A cysteine lies on a helix of the target, a DUF2528 family protein from Flavobacteriaceae, with a leucine and a phenylalanine about a turn to either side. This greasy strip and the charged loops nearby formed the site for a designed nanobody.

Target sequence: MAIKKYTIEYDNWECVIQFNTEKFTEALLNECLNFFVWQYDKKGDLYAEYAKKLAKQVLHLSMDYNKQGIINNFDEEGYPSLKGKDGVKLVSCDTWTFEDDFFTIINAE

Starting nanobody: QLQLVESGGGLVQPGGSLRLSCEASGFTFSDNSMYWYRQAPGKQRELVAFIFSGGRTGYADSVKGRFTISRDNAKNTVYLQMNSLRPEDTAIYYCVTPPDDDDMFGLYWGKGTPVTVSS

Predicted starting complex, target first:
């Protein structure tokens, strides 16, 4: 099937990333995976591994931007566009929020 | 109207060099990634090189270190510099772009420029 869709979760945050494998081919995927020095399952689903890599960067940006802002700022780091032109699309993304009352002083001197 | 016009192909001896050009029109060139594909007789089309709209490049293992992709957004042109050419590089070389972000819209292919590497 040409479309592969992944829901990626980090704690209570999630996003959905979609690949069109006829555009974002295995050849292109392998080049994007090899751009970074990082640990991933080379014998597993490589699209899923790359989806996790993309989601980490999406999470960083979600602290400051909504979905459109994430898309607009994503390709500065040498990633493909998340608009879908290269066959990689950010379908949805949670906003990351910080709860003020979750901060606790555990030591004061 | 979207157009991709390749040029620079020809006959070259092993170890030689060629520079392919692809002039694009009918879309905002700087917003689009550009790809080079090739198809040898009796074989499937294969990705040779890409350059994303943000400038990042990549290459097939078979051409790494020998081929260089580049773009000139002012001239709406993508290039493929091919050095240390081998007989197995013989193929029709196609300039390719993803013209739309719609999932149902495919890749747009130029007509291709033939490259023959032979003594």
């Amino acid at each position: 099937m040409a479309i592969k869709k992944y829901t990626i979760e980090y704690d209570n945050w999630e996003c959905v990333i979609q690949f069109n494998t006829e555009k974002f081919t295995e050849a292109l995927l392998n080049e994007c995976l090899n751009f970074f020095v990082w640990q991933y399952d080379k014998k597993g689903d490589l699209y899923a591994e790359y989806a996790k890599k993309l989601a980490k960067q999406v999470l960083h940006l979600s602290m400051d931007y909504n979905k459109q802002g994430i898309i607009n700022n994503f390709d500065e780091e040498g990633y493909p566009s998340l608009k879908g032109k290269d066959g990689v699309k950010l379908v949805s993304c949670d906003t990351w929020t910080f709860e003020d009352d979750f901060f606790t002083i555990i030591n004061a001197e | 109207q979207l157009q991709l016009v390749e040029s620079g192909g020809g006959l070259v001896q092993p170890g030689g060099s060629l520079r392919l050009s692809c002039e694009a029109s009918g879309f905002t060139f700087s917003d689009n990634s550009m790809y080079w594909y090739r198809q040898a007789p009796g074989k499937q089309r294969e990705l040779v090189a890409f350059i994303f709209s943000g400038g990042r490049t990549g290459y097939a293992d078979s051409v790494k270190g020998r081929f260089t992709i580049s773009r000139d957004n002012a001239k709406n042109t993508v290039y493929l510099q091919m050095n240390s050419l081998r007989p197995e590089d013989t193929a029709i070389y196609y300039c390719v772009t993803p013209p739309d972000d719609d999932d149902m819209f495919g890749l747009y292919w130029g007509k291709g420029t033939p490259v023959t590497v032979s003594s």

All structures and changes in binding described here were computed, and none was measured. Each variant was made from the parent, the best design up to that point. Mutations are always in the nanobody, and numbering runs sequentially along each chain, with no antibody scheme.

## Variant 1: S33A, F52V, D101H

The nanobody's S33 hydrogen-bonded to target D86, F52 rested against target L28, C32, Y79 and P80, and D101 had no steady partner. The variant came out far behind in the prediction, with no reliable pose. Valine may have been too small for that hydrophobic patch, though its effect was not isolated.

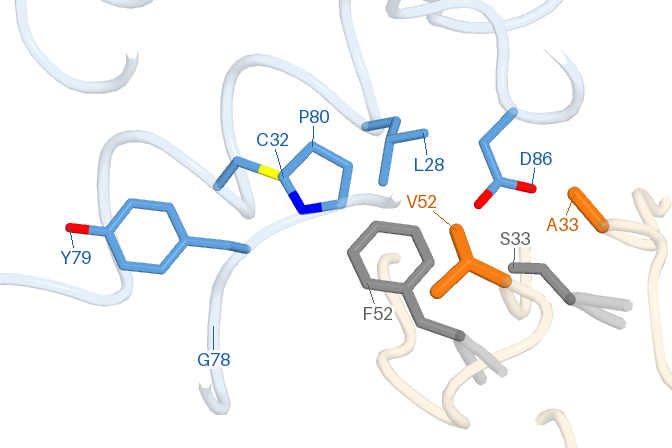
F52V and S33A near L28, C32, Y79 and D86, with old side chains gray, new ones orange and target residues blue. Each close-up shows one of several predicted models, with close polar atoms joined by dashes; some don't hold up in repeat predictions, and the text doesn't count them.

## Variant 2: F52I, P98Q, P99E

F52 changed along with two CDR3 prolines: P98, which leaned on target K85, and P99, which grazed it. The modelled interaction got much weaker, and no convincing placement emerged. Isoleucine may substitute poorly for a flat ring, and removing prolines could have loosened the loop.

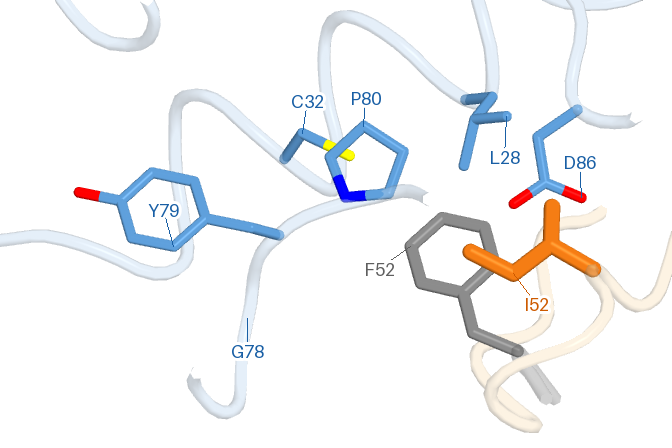
F52I beside target L28, C32, Y79 and P80.

## Variant 3: F52W, D103Q, L107E

Besides F52, these mutations replaced D103, whose backbone bonded to target N20, and L107, which lay against target K23. They were predicted to destabilize the complex severely, leaving its geometry uncertain. Crowding by the larger tryptophan is one possible cause.

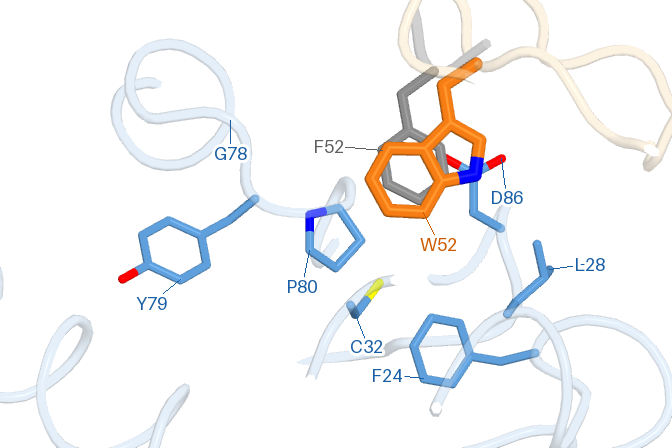
F52W among target F24, L28, C32 and Y79.

## Variant 4: S33M, Y59K, P99E

S33 bonded to target D86, while Y59 and P99 only brushed target E31 and K85, respectively. The prediction was essentially level, and the parent stayed.

M33 nestled against target L28 and D86, E99's backbone bonded to target K23, and K59 remained peripheral. Nanobody N32 and Y35 lost their original hydrogen bonds, but gains elsewhere, including a salt bridge from nanobody D31 to target K85, apparently compensated.

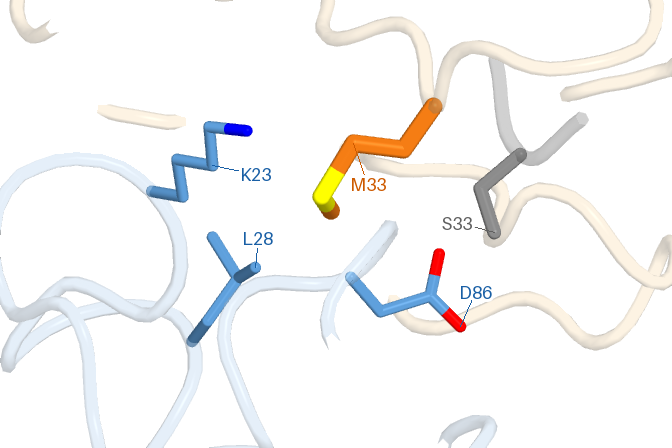
S33M with target K23, L28 and D86.

## Variant 5: Y35N

Y35, in CDR1, made a hydrogen bond to target D86. This single mutation scored far below the parent and gave no dependable pose. Asparagine can also form hydrogen bonds, but it probably lacked the reach and bulk of tyrosine.

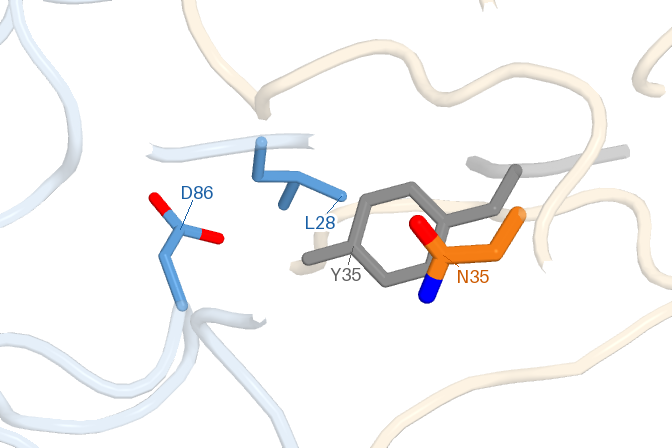
Y35N near target L28 and D86.

## Variant 6: G58R

G58, in CDR2, had no lasting contact with the target. With arginine there, predicted binding weakened sharply and the nanobody could not be placed reliably. Lost contacts cannot explain this; perhaps the position needs glycine's small size or backbone freedom.

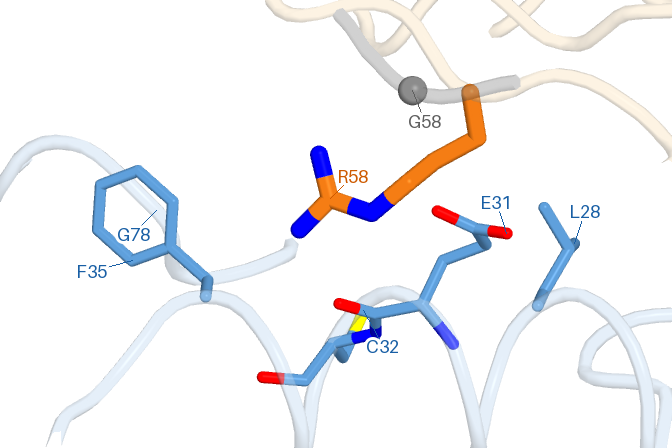
G58R alongside target L28, E31 and F35.

## Variant 7: F50L, F52L, F105W

F50 pressed on target L28 and E31, F52 covered the patch around target C32, and F105's backbone bonded to target K23. The combination fell far behind in the prediction, without a settled pose. Leucine is still hydrophobic, so ring shape may matter, although F105W could also have been responsible.

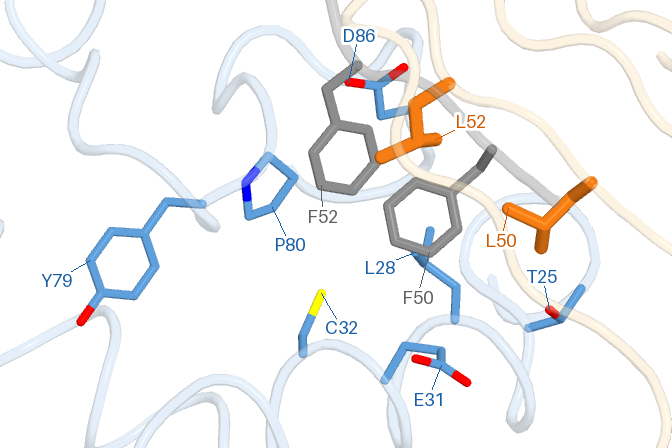
F50L and F52L with target L28, E31, C32 and Y79.

## Variant 8: S33R, R56F, Y59R

R56 bonded to the backbone of target E31 and touched target F35 and G78. S33 held target D86, and Y59 skimmed target E31. Replacing all three greatly weakened the modelled interaction, and no trustworthy structure resulted. Arginine may have been too bulky at position 33, despite the acid nearby.

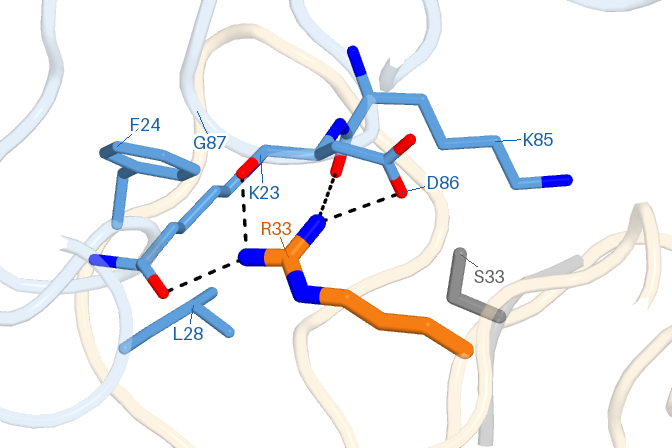
S33R near target L28, K85 and D86.

## Variant 9: G54N, R56M, M104W

Neither G54 nor M104 had a steady partner, whereas R56 contacted target E31, F35 and G78. This variant came out ahead in the prediction and became the parent.

N54 hydrogen-bonded to the backbone of target Y79, and M56 settled against target C32, F35 and G78. W104 spread across target I3, Q18, N20, G87 and K89, with a backbone bond to target K23. The added packing and hydrogen bonding plausibly helped, but no single mutation can take the credit.

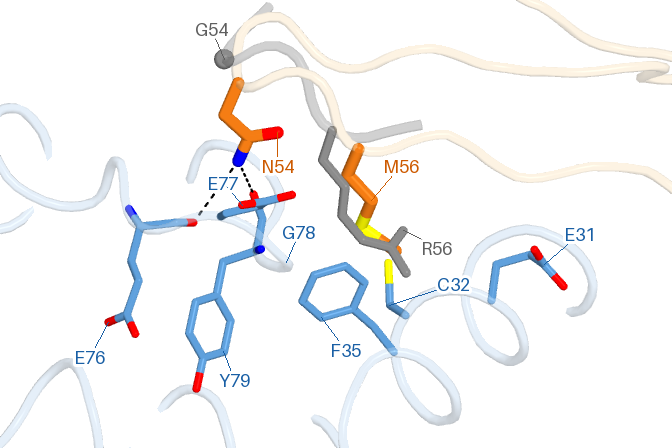
R56M and G54N beside target C32, F35, G78 and Y79.

## Variant 10: M56D, D100G

M56 lay on target C32, F35 and G78, while D100 scarcely reached target K85. The pair scored below the parent. D56 bonded to the backbone of target G78, and G100's backbone to target K23. However, D56 also sat close to target E77, and trading hydrophobic packing for charge repulsion probably outweighed those bonds.

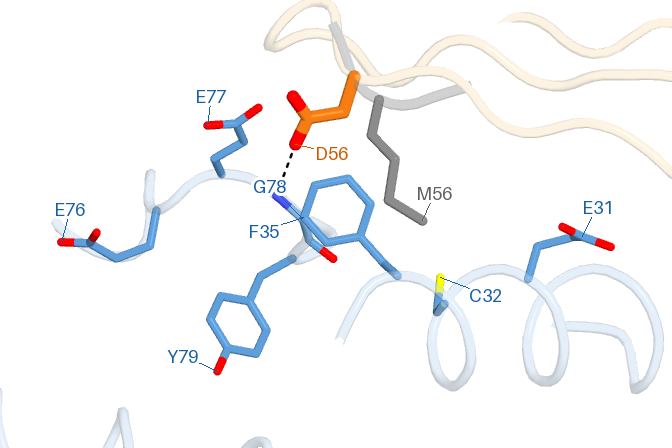
M56D among target C32, F35, E77 and G78.

## Variant 11: D103A

In this parent, D103 engaged target K23 through its backbone. Alanine was predicted to stabilize the complex and was carried forward. A103 kept that bond and added packing against target K85, while nanobody W104 gained contact with target V88. The acidic side chain seems to have been dispensable, and a small nonpolar one may have let the loop fit more closely.

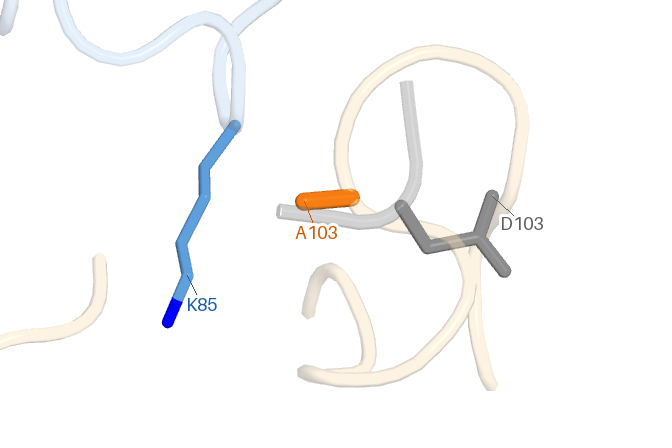
D103A next to target K85.

## Variant 12: G58I, G106A

G58 lightly touched target E31, and G106's backbone bonded to target K23. The modelled interaction became far weaker, with no clear binding pose. Together with G58R, this suggests little tolerance for bulk at position 58, although G106A was not tested alone.

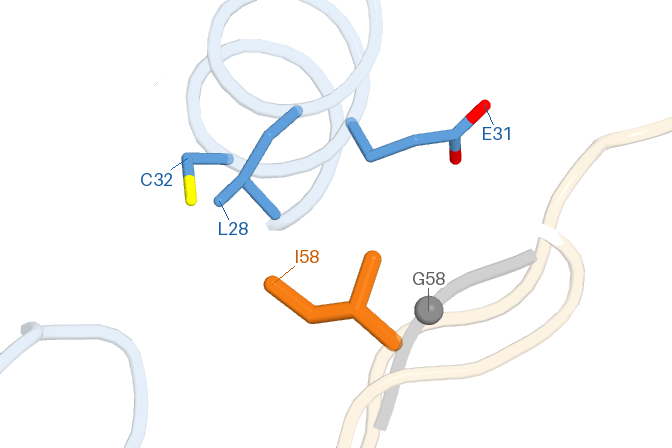
G58I near target L28, E31 and C32.

## Variant 13: D100E, W104R

By now D100 formed a salt bridge with target K85, and W104 covered a broad surface including target I3, F19 and V88. The variant scored far below the parent.

The pose shifted, leaving R104 only grazing target N20 and E100 bonded through its backbone to target K23. Some contacts appeared elsewhere, but nanobody M56 left target C32, and nanobody Y59 and K64 lost target E31. Losing the broad indole ring, the salt bridge or both probably unseated CDR3.

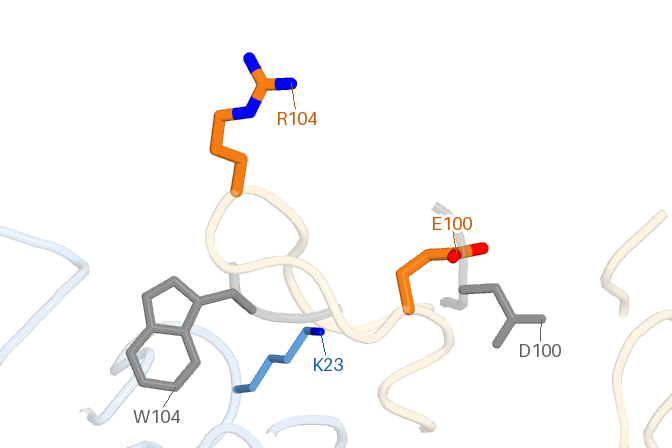
W104R and D100E near target K23, with the old binder laid onto the new pose.

## Variant 14: N54D, M56F

N54 bonded to the backbones of target E76 and Y79, and M56 contacted target C32, F35 and G78. These mutations came out behind in the prediction. D54 lost both bonds, while F56 kept target F35 and G78 but missed C32. Aspartate lacks asparagine's hydrogen-bond donor, and a rigid ring may follow this surface less well than flexible methionine.

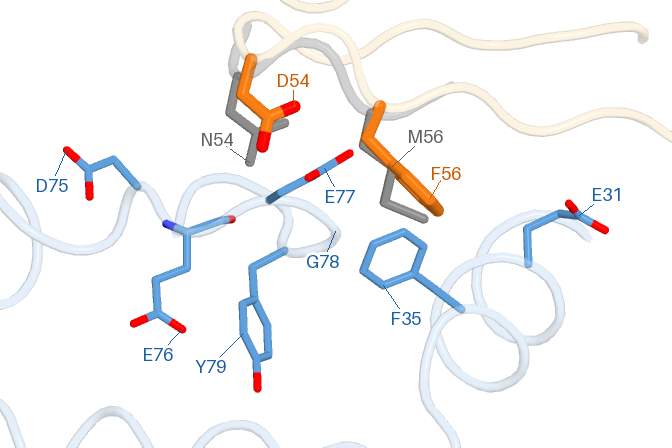
M56F and N54D with target F35, E76, G78 and Y79.

## Variant 15: S33K, Y59N

S33 still bonded to target D86, and Y59's backbone to target E31. The pair was predicted to destabilize the complex heavily, and no reliable arrangement was found. As with S33R, a long positive side chain may not fit at position 33, but neither mutation was tried alone.

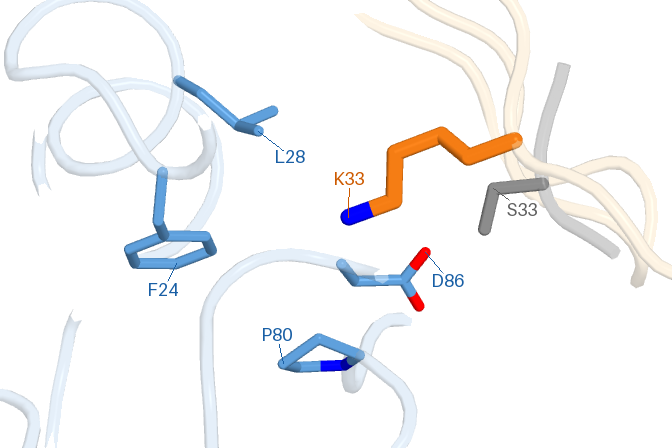
S33K among target F24, L28, P80 and D86.

## Variant 16: D100W

D100 paired its negative charge with target K85. Tryptophan made the modelled interaction much weaker. W100 hardly met that lysine, nanobody A103 lost target K23 and K85, and nanobody W104 lost target Q18. The salt bridge likely helped hold the surrounding loop in place.

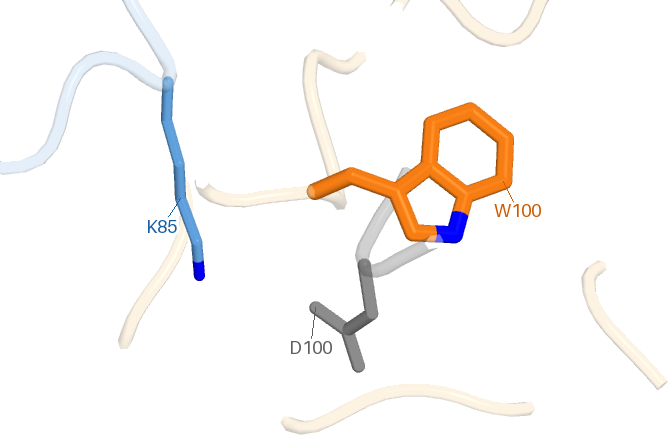
D100W beside target K85.

## Variant 17: G106S, L107N

Both residues met target K23, G106 through a backbone hydrogen bond and L107 through packing. The variant scored above the parent and replaced it. S106 preserved the backbone bond, and N107 made its own hydrogen bond to the lysine. A polar partner may suit that charged residue better than leucine, though the two mutations were not separated.

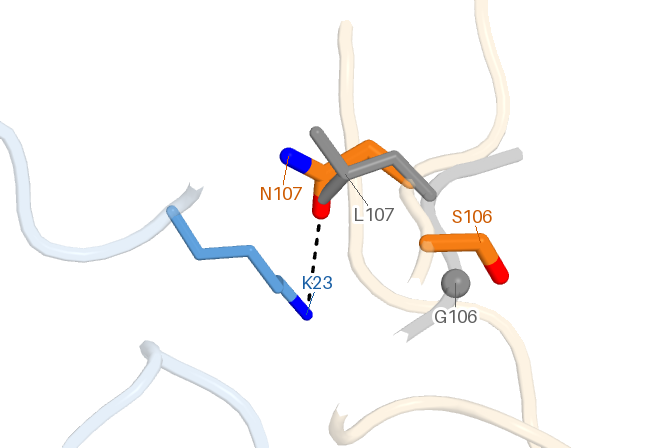
G106S and L107N at target K23.

## What the target wants

The best design carried G54N, R56M, D103A, M104W, G106S and L107N. It came out far ahead of the start in the prediction, with a confidently modelled interface.

Final nanobody: QLQLVESGGGLVQPGGSLRLSCEASGFTFSDNSMYWYRQAPGKQRELVAFIFSNGMTGYADSVKGRFTISRDNAKNTVYLQMNSLRPEDTAIYYCVTPPDDDAWFSNYWGKGTPVTVSS

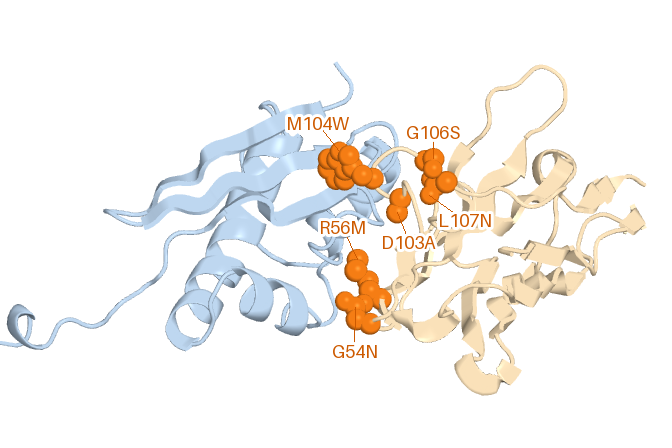
The final complex, with the target pale blue, the binder pale orange and side chains that differ from the start as orange spheres.

Against the target's helix, the predictions favored phenylalanines at nanobody positions 50 and 52 and a flexible hydrophobe at 56, with an amide at 54 to bond to the neighboring loop's backbone. Near target K85 and D86, they favored tyrosine at 35, aspartate at 100 and alanine at 103. The rest of CDR3 did best with tryptophan at 104 across the target's strands and small polar residues at 106 and 107 beside target K23. Only positions 35, 58, 100 and 103 were tested singly, so the other preferences are less certain.

The predictions argued against bulk in place of the nanobody's G58, acids at 54 or 56 near target E76 and E77, long positive side chains at 33 or 104, and giving up the salt bridge to target K85.